Engineer: How does a nanobody grip a site where clustered acidic side chains, which are costly to take out of water, lie among strand backbone and helical surface? The target is the TubC N-terminal docking domain-containing protein from an unclassified Autographiviridae virus.

Target sequence: MITQKDLFARVQALGLTIRKTEGGDYRIAYPFPPGGPLPMRHALKIKERIEAMAAYTDDRDDAYGTAIHMSKPAAVAAAHKALLAAG

Starting nanobody: QVQLQESGGGLVQAGGSLRLSCAASGSISGITQYGWYRQAPGKEREFVAAITRRGSTKYADSVKGRFTISRDNAKNTVYLQMNSLKPEDTAVYYCAVRLRGQPFLSYWGQGTQVTVSS

This is the structural model for those sequences.
């Protein structure tokens, strides 16, 4: 069984953020800022989009598997485009 | 398979309130989070609120303090209490769920229209 320390290390190595909520869920999300030049006038909108993409689970195996899916190059490229969209 | 049915939408004057419901049925034991999303004409669908199995909540900044998400585990139903409604809250509101083992929201309801008149 994966420990919380090992889970966090693996998710962070995938380039994602992870934390445990007060309610005992793991939150897996794309990082803020998403990298590259960032127009500061859109910072709040980008944070909202990151939250819209965040995954919550109380299962460590689900958290790790979810992080693997989110870290795939196609998923990262799609997320980056969506996070920085003008709208 | 999960089925989601939204209800409670309608026409309301600015400053008014509505309560949306989302009833989940089918293979629901694997649901790890419920969310409310909305889409206004000509705009992209956007996050509104989420609640987890353990009851943790998150809100878009545009609705904090006005909207409250809650869950009735016995009825497998999630609610969105919307107070102090504004014309910019006009949208089709969708309920969606994430299942264990899926990286994204897996099932969506058909949506319920909320129209806020000035």
């Amino acid at each position: 069984m994966i420990t919380q320390k090992d889970l966090f290390a693996r998710v962070q190595a995938l380039g994602l953020t992870i934390r445990k909520t007060e309610g005992g869920d793991y939150r897996i999300a794309y990082p803020f800022p998403p990298g590259g030049p960032l127009p500061m006038r859109h910072a709040l909108k980008i944070k909202e989009r990151i939250e819209a993409m965040a995954a919550y689970t109380d299962d460590r195996d689900d958290a790790y598997g979810t992080a693997i899916h989110m870290s795939k190059p196609a998923a990262v490229a799609a997320a980056h485009k969506a996070l920085l969209a003008a709208g | 398979q999960v089925q989601l049915q939204e209800s409670g939408g309608g026409l309301v004057q600015a400053g008014g309130s509505l309560r949306l419901s989302c009833a989940a049925s089918g293979s629901i034991s694997g649901i790890t989070q419920y969310g409310w999303y909305r889409q206004a004409p000509g705009k992209e669908r956007e996050f509104v609120a989420a609640i987890t199995r353990r009851g943790s909540t998150k809100y878009a900044d545009s609705v904090k303090g006005r909207f409250t998400i809650s869950r009735d585990n016995a009825k497998n139903t999630v609610y969105l209490q919307m107070n102090s409604l504004k014309p910019e809250d006009t949208a089709v509101y969708y309920c969606a769920v994430r299942l264990r083992g899926q990286p994204f929201l897996s099932y969506w309801g058909q949506g319920t229209q909320v129209t806020v008149s000035s």

Analyst: It has to replace that water with suitable polar partners while fitting the surface. Every structure and outcome here comes from computation, and none from a laboratory measurement. Numbering runs sequentially along each chain rather than following an antibody scheme, and all substitutions are in the binder.

Engineer: What does p.Arg98Phe do in CDR3?

Analyst: Arg98 forms a salt bridge with target Asp62, hydrogen-bonds to Thr66 and the Tyr56 backbone, and rests against Ala55. The calculation strongly disfavors the variant and finds no reliable binding arrangement. A phenyl ring offers neither charge nor hydrogen-bond donors, which probably leaves those polar groups unsatisfied.

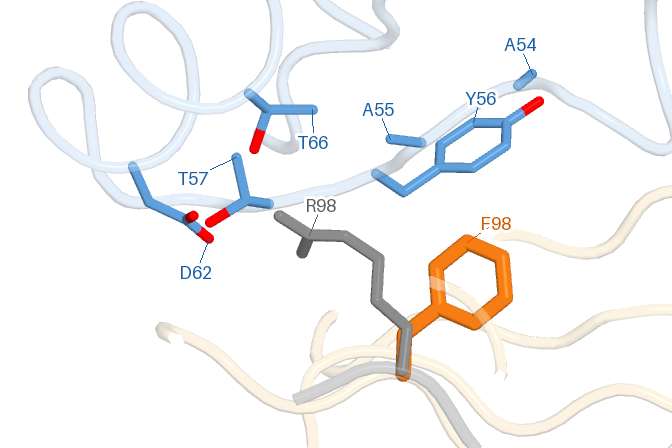
p.Arg98Phe laid onto the earlier pose near target Tyr56, Asp62 and Thr66, with the old side chain gray, the new one orange and target residues blue. Throughout, dashed lines are the polar contacts of just the one model drawn; some don't hold up in repeat predictions, and the text doesn't count them.

Engineer: And p.Thr32Phe with p.Arg54Tyr?

Analyst: Thr32 in CDR1 hydrogen-bonds to the target's Tyr56 backbone and touches Thr57. Arg54 in CDR2 pairs with target Asp58 and lies against Gly24 and Asp25. Together the substitutions are expected to hurt badly, and the placement becomes uncertain. The rings may crowd this polar patch, but neither can be blamed individually.

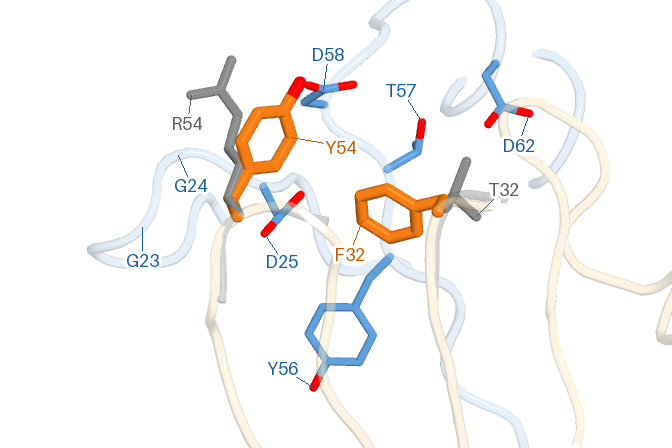
p.Arg54Tyr and p.Thr32Phe laid onto the earlier pose near target Asp25, Tyr56 and Asp58.

Engineer: What if p.Arg54Pro alone replaces that partner of target Asp58?

Analyst: It is disfavored, with no dependable pose. Proline restricts the backbone and removes its amide hydrogen, so it may distort CDR2.

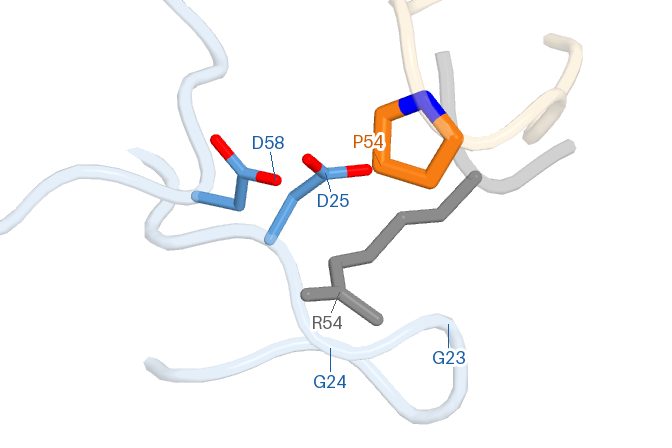
p.Arg54Pro beside target Gly24, Asp25 and Asp58.

Engineer: And p.Arg54His, at the same salt bridge?

Analyst: The prediction is essentially unchanged. Histidine sits against target Gly23, Asp25 and Asp58 without the salt bridge, suggesting that a full positive charge is dispensable here. The starting sequence remains the best design so far.

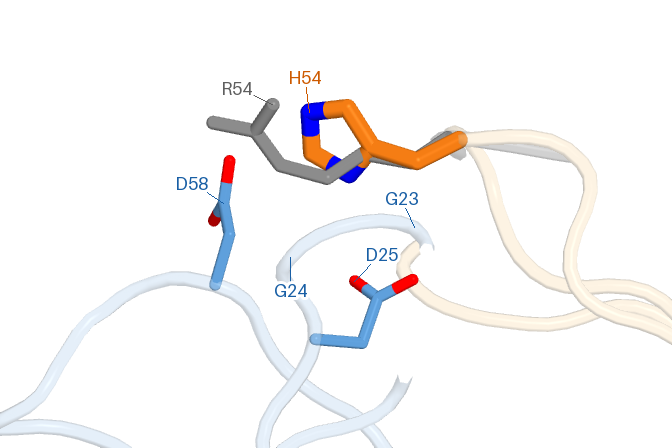
p.Arg54His beside target Gly23, Asp25 and Asp58.

Engineer: How about p.Lys58Asn in CDR2?

Analyst: Lys58 touches target Glu51 but also approaches the like charge of Arg19. The calculation favors the substitution, making this the best design so far. Asn58 lies against target Tyr56, and the shorter, neutral side chain plausibly relieves repulsion.

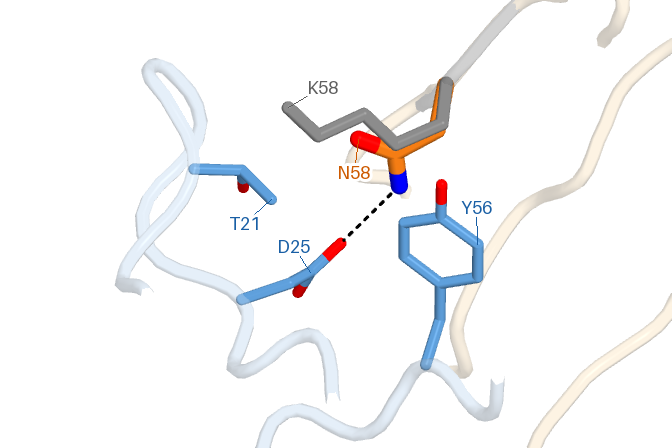
p.Lys58Asn with target Thr21, Asp25 and Tyr56, the old binder laid onto the new pose.

Engineer: With Asn58 carried forward, what about p.Gln33Glu in CDR1?

Analyst: Gln33 rests on target Tyr56 and hydrogen-bonds to its backbone. The variant is heavily disfavored, and the model cannot place it with confidence. Glutamate keeps the shape but loses the amide donor and brings negative charge toward an acidic surface, either of which could explain this.

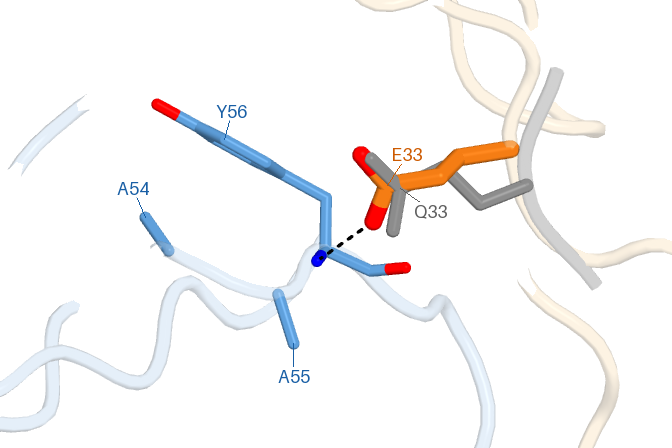
p.Gln33Glu beside target Ala54, Ala55 and Tyr56.

Engineer: What happens with p.Gly101Asn in CDR3?

Analyst: Gly101 makes a backbone hydrogen bond to target Asp62. The substitution is expected to help and joins the best design so far. The Asn101 backbone bonds to target Asp62, Thr66 and His69, and the residue touches Gly65. Binder Phe104 also reaches target Ala75, while Arg54 bonds to the target's Gly24 backbone. Replacing flexible glycine may settle the loop against the helix.

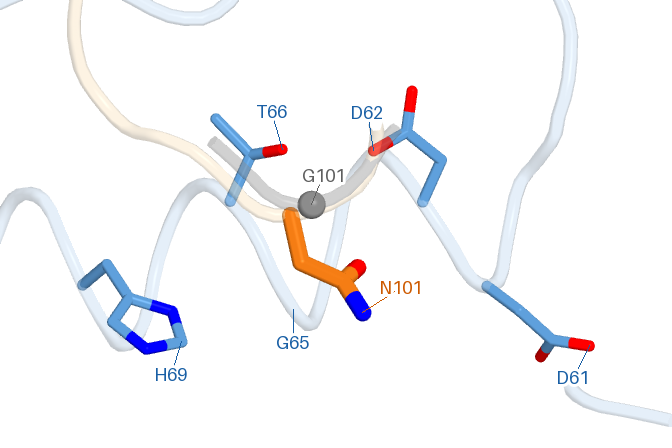
p.Gly101Asn with target Asp62, Gly65, Thr66 and His69.

Engineer: Next door, what does p.Gln102Pro do?

Analyst: Gln102 only grazes target Thr66. The calculation comes out strongly against proline, which makes no lasting contact. Binder Phe104 gains target His69, but Asn101 loses Asp62, Gly65 and Thr66. The constrained backbone probably pulls its neighbor out of position.

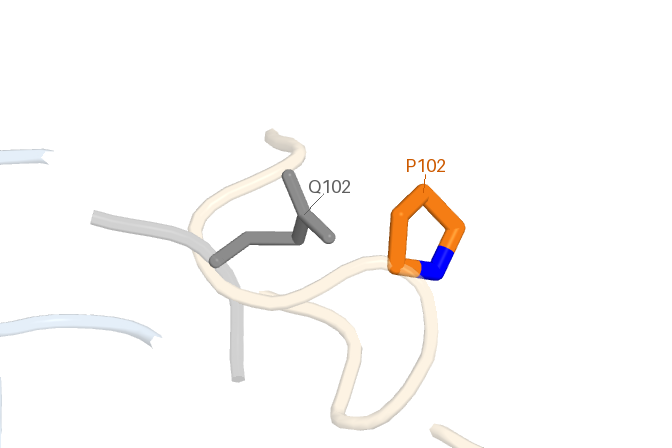
p.Gln102Pro with the old binder laid onto the new pose and no target residue close enough to draw.

Engineer: And p.Thr52Asn together with p.Arg100Asn?

Analyst: Thr52 in CDR2 hydrogen-bonds to target Asp25 and nestles against Tyr56, Thr57 and Asp58. Arg100 in CDR3 forms a salt bridge with target Asp59 and touches Asp62. This pair is expected to hurt greatly, and no trustworthy pose emerges. Lost fit, lost charge pairing or both could be responsible.

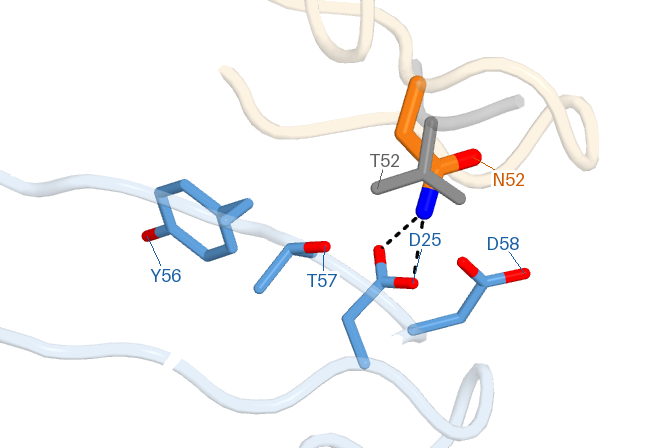
p.Thr52Asn with target Asp25, Tyr56, Thr57 and Asp58.

Engineer: What if p.Thr52Arg alone changes that partner of target Asp25?

Analyst: That is strongly disfavored. Arg52 forms a salt bridge with target Asp25 and touches Tyr56, and binder Ser56 gains a bond to Asp25. However, binder Gln33 loses target Tyr56, and Thr32 loses the hydrogen bond it now makes to target Asp62. The long side chain seems to displace CDR1, outweighing the new charge pair.

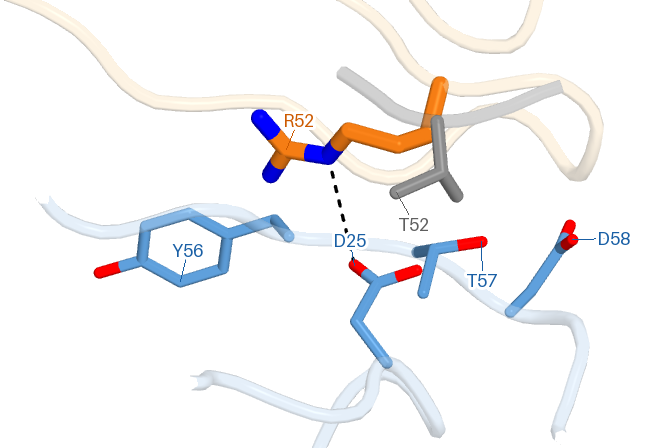
p.Thr52Arg with target Asp25, Tyr56, Thr57 and Asp58.

Engineer: How does p.Ser56Gln fare in CDR2?

Analyst: In the best design so far, Ser56 touches target Gly23 and hydrogen-bonds to its backbone. Glutamine is expected to hurt. It contacts target Gly23 and Asp25 without that bond, perhaps because its polar end reaches too far.

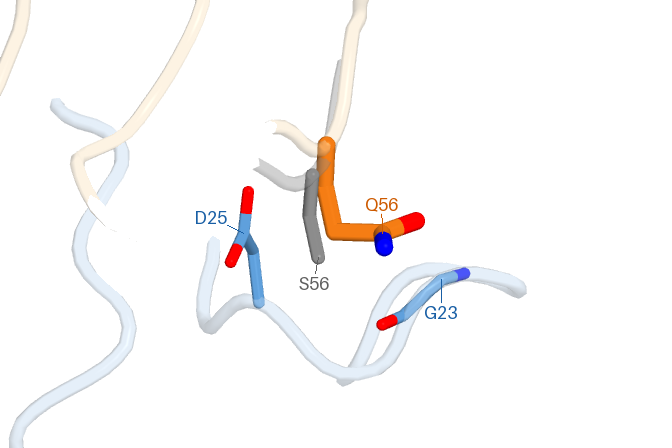
p.Ser56Gln beside target Gly23 and Asp25.

Engineer: What about p.Thr57Ile, next along the binder?

Analyst: Binder Thr57 just brushes target Asp25. The calculation disfavors isoleucine by a wide margin. It has no persistent target contact, and hydrogen bonds disappear from binder Thr32 to target Asp62, Arg54 to Asp58, and Ser56 to Gly23. An indirect effect on loop shape is possible, though its own contacts do not explain the loss.

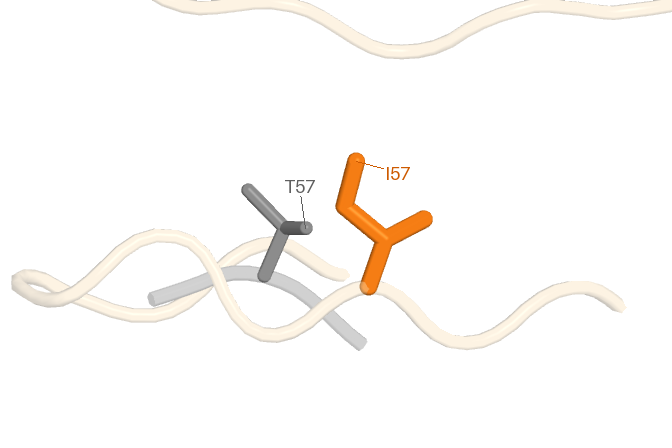
p.Thr57Ile, with no target residue close enough to draw.

Engineer: And p.Arg54Lys?

Analyst: Arg54 now has a salt bridge with target Asp25, bonds to the Gly24 backbone, and meets Asp58 through packing and its own backbone. Lysine leaves the prediction about level, so arginine stays. Only the Asp58 contacts persist. As with histidine, the result suggests that arginine's particular side-chain bonds matter little.

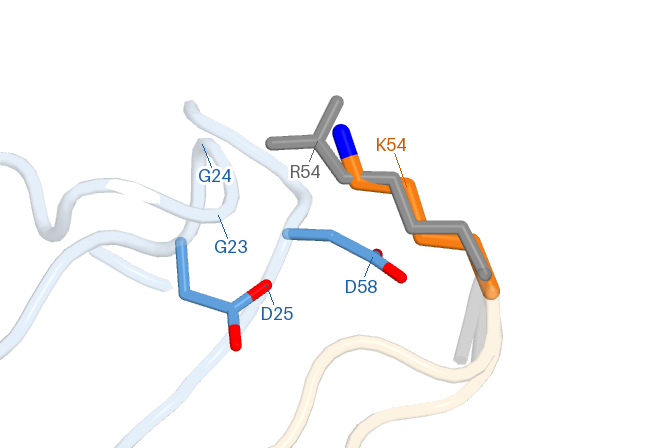
p.Arg54Lys with target Gly24, Asp25 and Asp58.

Engineer: What comes of p.Thr52Ser with p.Asn101Val?

Analyst: Thr52 bonds to target Asp25 and fits against Tyr56 through Asp58, while Asn101 holds Asp62, Gly65, Thr66 and His69. The combination is disfavored. Ser52 keeps only the Asp25 hydrogen bond, and Val101 keeps its predecessor's contacts except His69. Either the missing methyl group at 52 or the lost His69 bond may contribute.

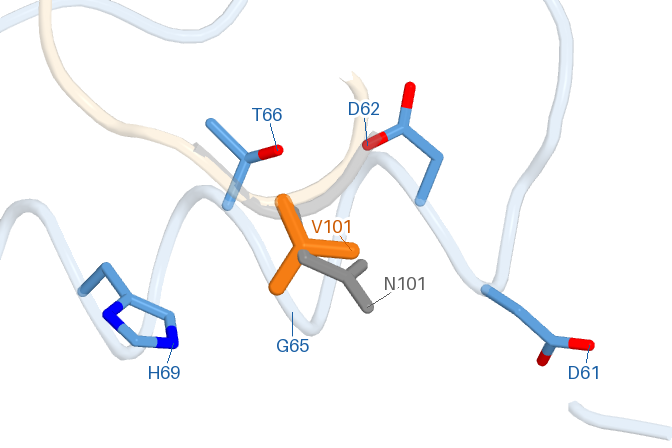
p.Asn101Val with target Asp62, Gly65, Thr66 and His69.

Engineer: And p.Arg54Tyr with p.Asn58Gly?

Analyst: Arg54 engages target Gly24, Asp25 and Asp58, while Asn58 hydrogen-bonds to Asp25 and touches Tyr56. The variant is expected to hurt severely, and its position on the target is unresolved. Glycine removes an amide and may loosen CDR2. Tyrosine again comes with another substitution, so its own effect remains unknown.

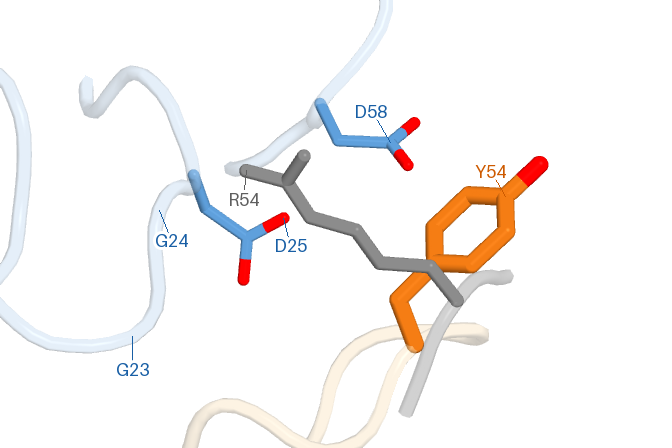
p.Arg54Tyr with target Gly24, Asp25 and Asp58.

Engineer: What about p.Gln102Arg with p.Pro103Ala in CDR3?

Analyst: Gln102 has marginal contact with target Thr66, and Pro103 rests on His69 and Met70. The calculation strongly favors this pair, which becomes the best design so far. Arg102 lies against target His69, while Ala103 keeps proline's packing and adds a backbone hydrogen bond to His69. Binder Phe104 gains target Tyr30 and Met53, although Asn101 loses its His69 bond and Ser56 its packing on Gly23. Removing proline frees a backbone amide, and the loop may seat better, but the credit belongs to the pair.

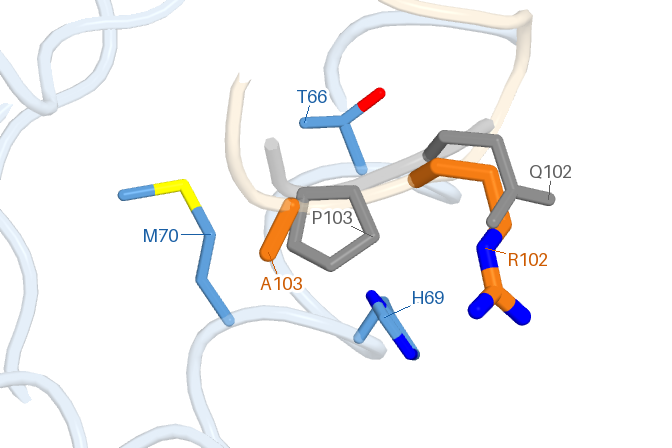
p.Pro103Ala and p.Gln102Arg with target Thr66, His69 and Met70.

Engineer: From there, what does p.Arg102Ser do to the contact with target His69?

Analyst: Serine is disfavored, and it merely skims target Thr66. Binder Ala103 loses its His69 bond, and Phe104 loses target Tyr30 and Met53. Since alanine is still present, arginine itself appears to contribute, perhaps by bracing the loop against His69.

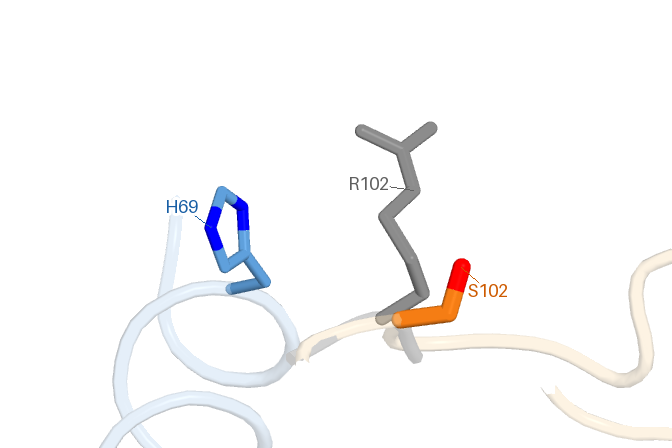
p.Arg102Ser beside target His69.

Engineer: How about p.Leu99Asp, also in CDR3?

Analyst: Leu99 has no regular contact with the target. Aspartate is expected to hurt substantially, though it makes none either. Binder Gln33 and Ser56 pick up some packing, but Arg102 loses target His69, Ala103 its bond to that histidine, and Phe104 its Tyr30 contact. Leucine may support the loop internally, or the added negative charge may be unwelcome near this acidic site.

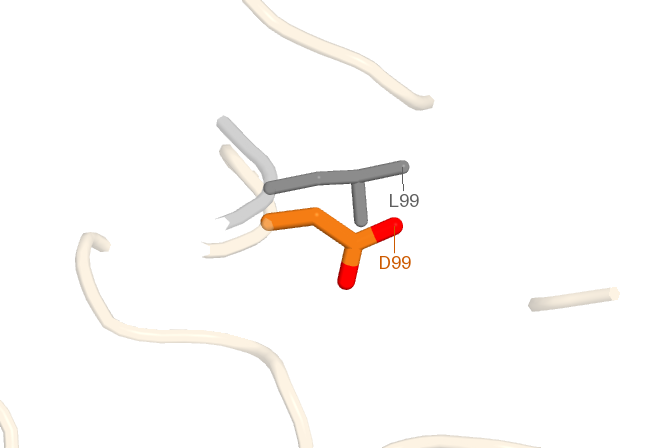
p.Leu99Asp, with no target residue close enough to draw.

Engineer: And p.Arg98Asn?

Analyst: Arg98 still links target Ala55, Tyr56, Asp62 and Thr66. The calculation weighs heavily against asparagine, which scarcely reaches Ala55. Binder Thr32 also loses target Asp62, and framework Phe47 loses target Tyr56. Taken with phenylalanine, this suggests that neither bulk nor polarity alone replaces arginine's reach, charge and donors.

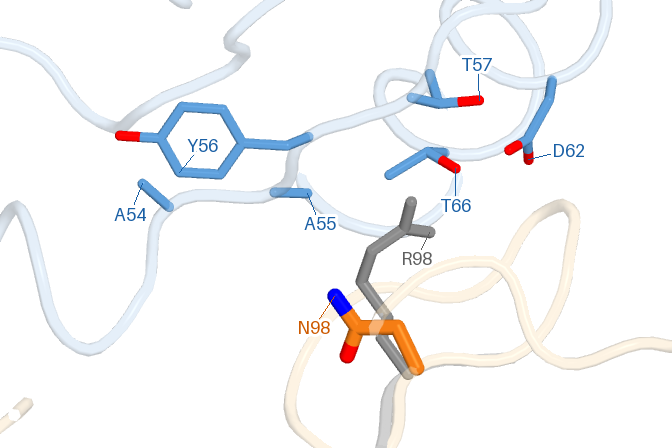
p.Arg98Asn with target Ala55, Tyr56, Asp62 and Thr66.

Engineer: Which design comes out best overall?

Analyst: The one carrying p.Lys58Asn, p.Gly101Asn, p.Gln102Arg and p.Pro103Ala. The calculation favors it greatly over the start and models its interface with confidence.

Final nanobody: QVQLQESGGGLVQAGGSLRLSCAASGSISGITQYGWYRQAPGKEREFVAAITRRGSTNYADSVKGRFTISRDNAKNTVYLQMNSLKPEDTAVYYCAVRLRNRAFLSYWGQGTQVTVSS

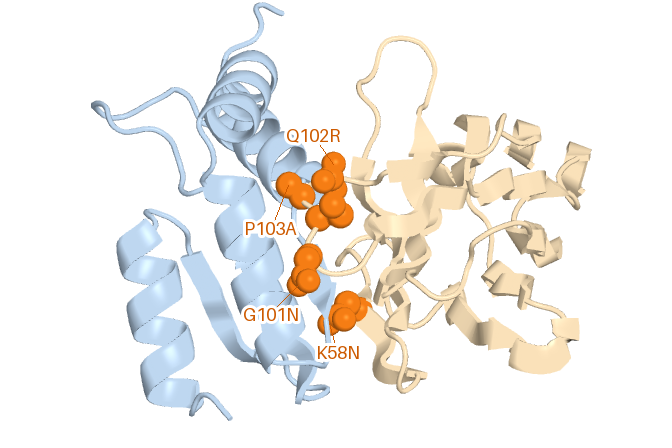
The whole final complex, with the target pale blue, the binder pale orange and side chains that differ from the start as orange spheres.

Engineer: So what does this target want from a binder?

Analyst: The predictions favor a polar center, with binder Arg98 spanning target Asp62, Thr66 and the Tyr56 backbone, and a neutral amide at binder 33 against Tyr56. Binder Thr32 and Arg100 also meet target Asp62 and Asp59 respectively, though neither is varied alone.

In CDR2 they favor compact polar side chains: Thr52 and Asn58 at target Asp25 and Tyr56, Ser56 at Gly23, and Thr57 retained beside them. Binder position 54 tolerates arginine, lysine or histidine. In CDR3 they favor Asn101, Arg102 and Ala103 along the target helix from Asp62 to Met70, with Phe104 against target Tyr30, Met53 and Ala75 and Leu99 left in place.

In the binder, they argue against acidic residues at 33 and 99, proline at 54 and 102, long side chains at 52 and 56, and giving up Arg98. Even positions with little target contact call for care, because changes there can undo the modelled contacts of their neighbors.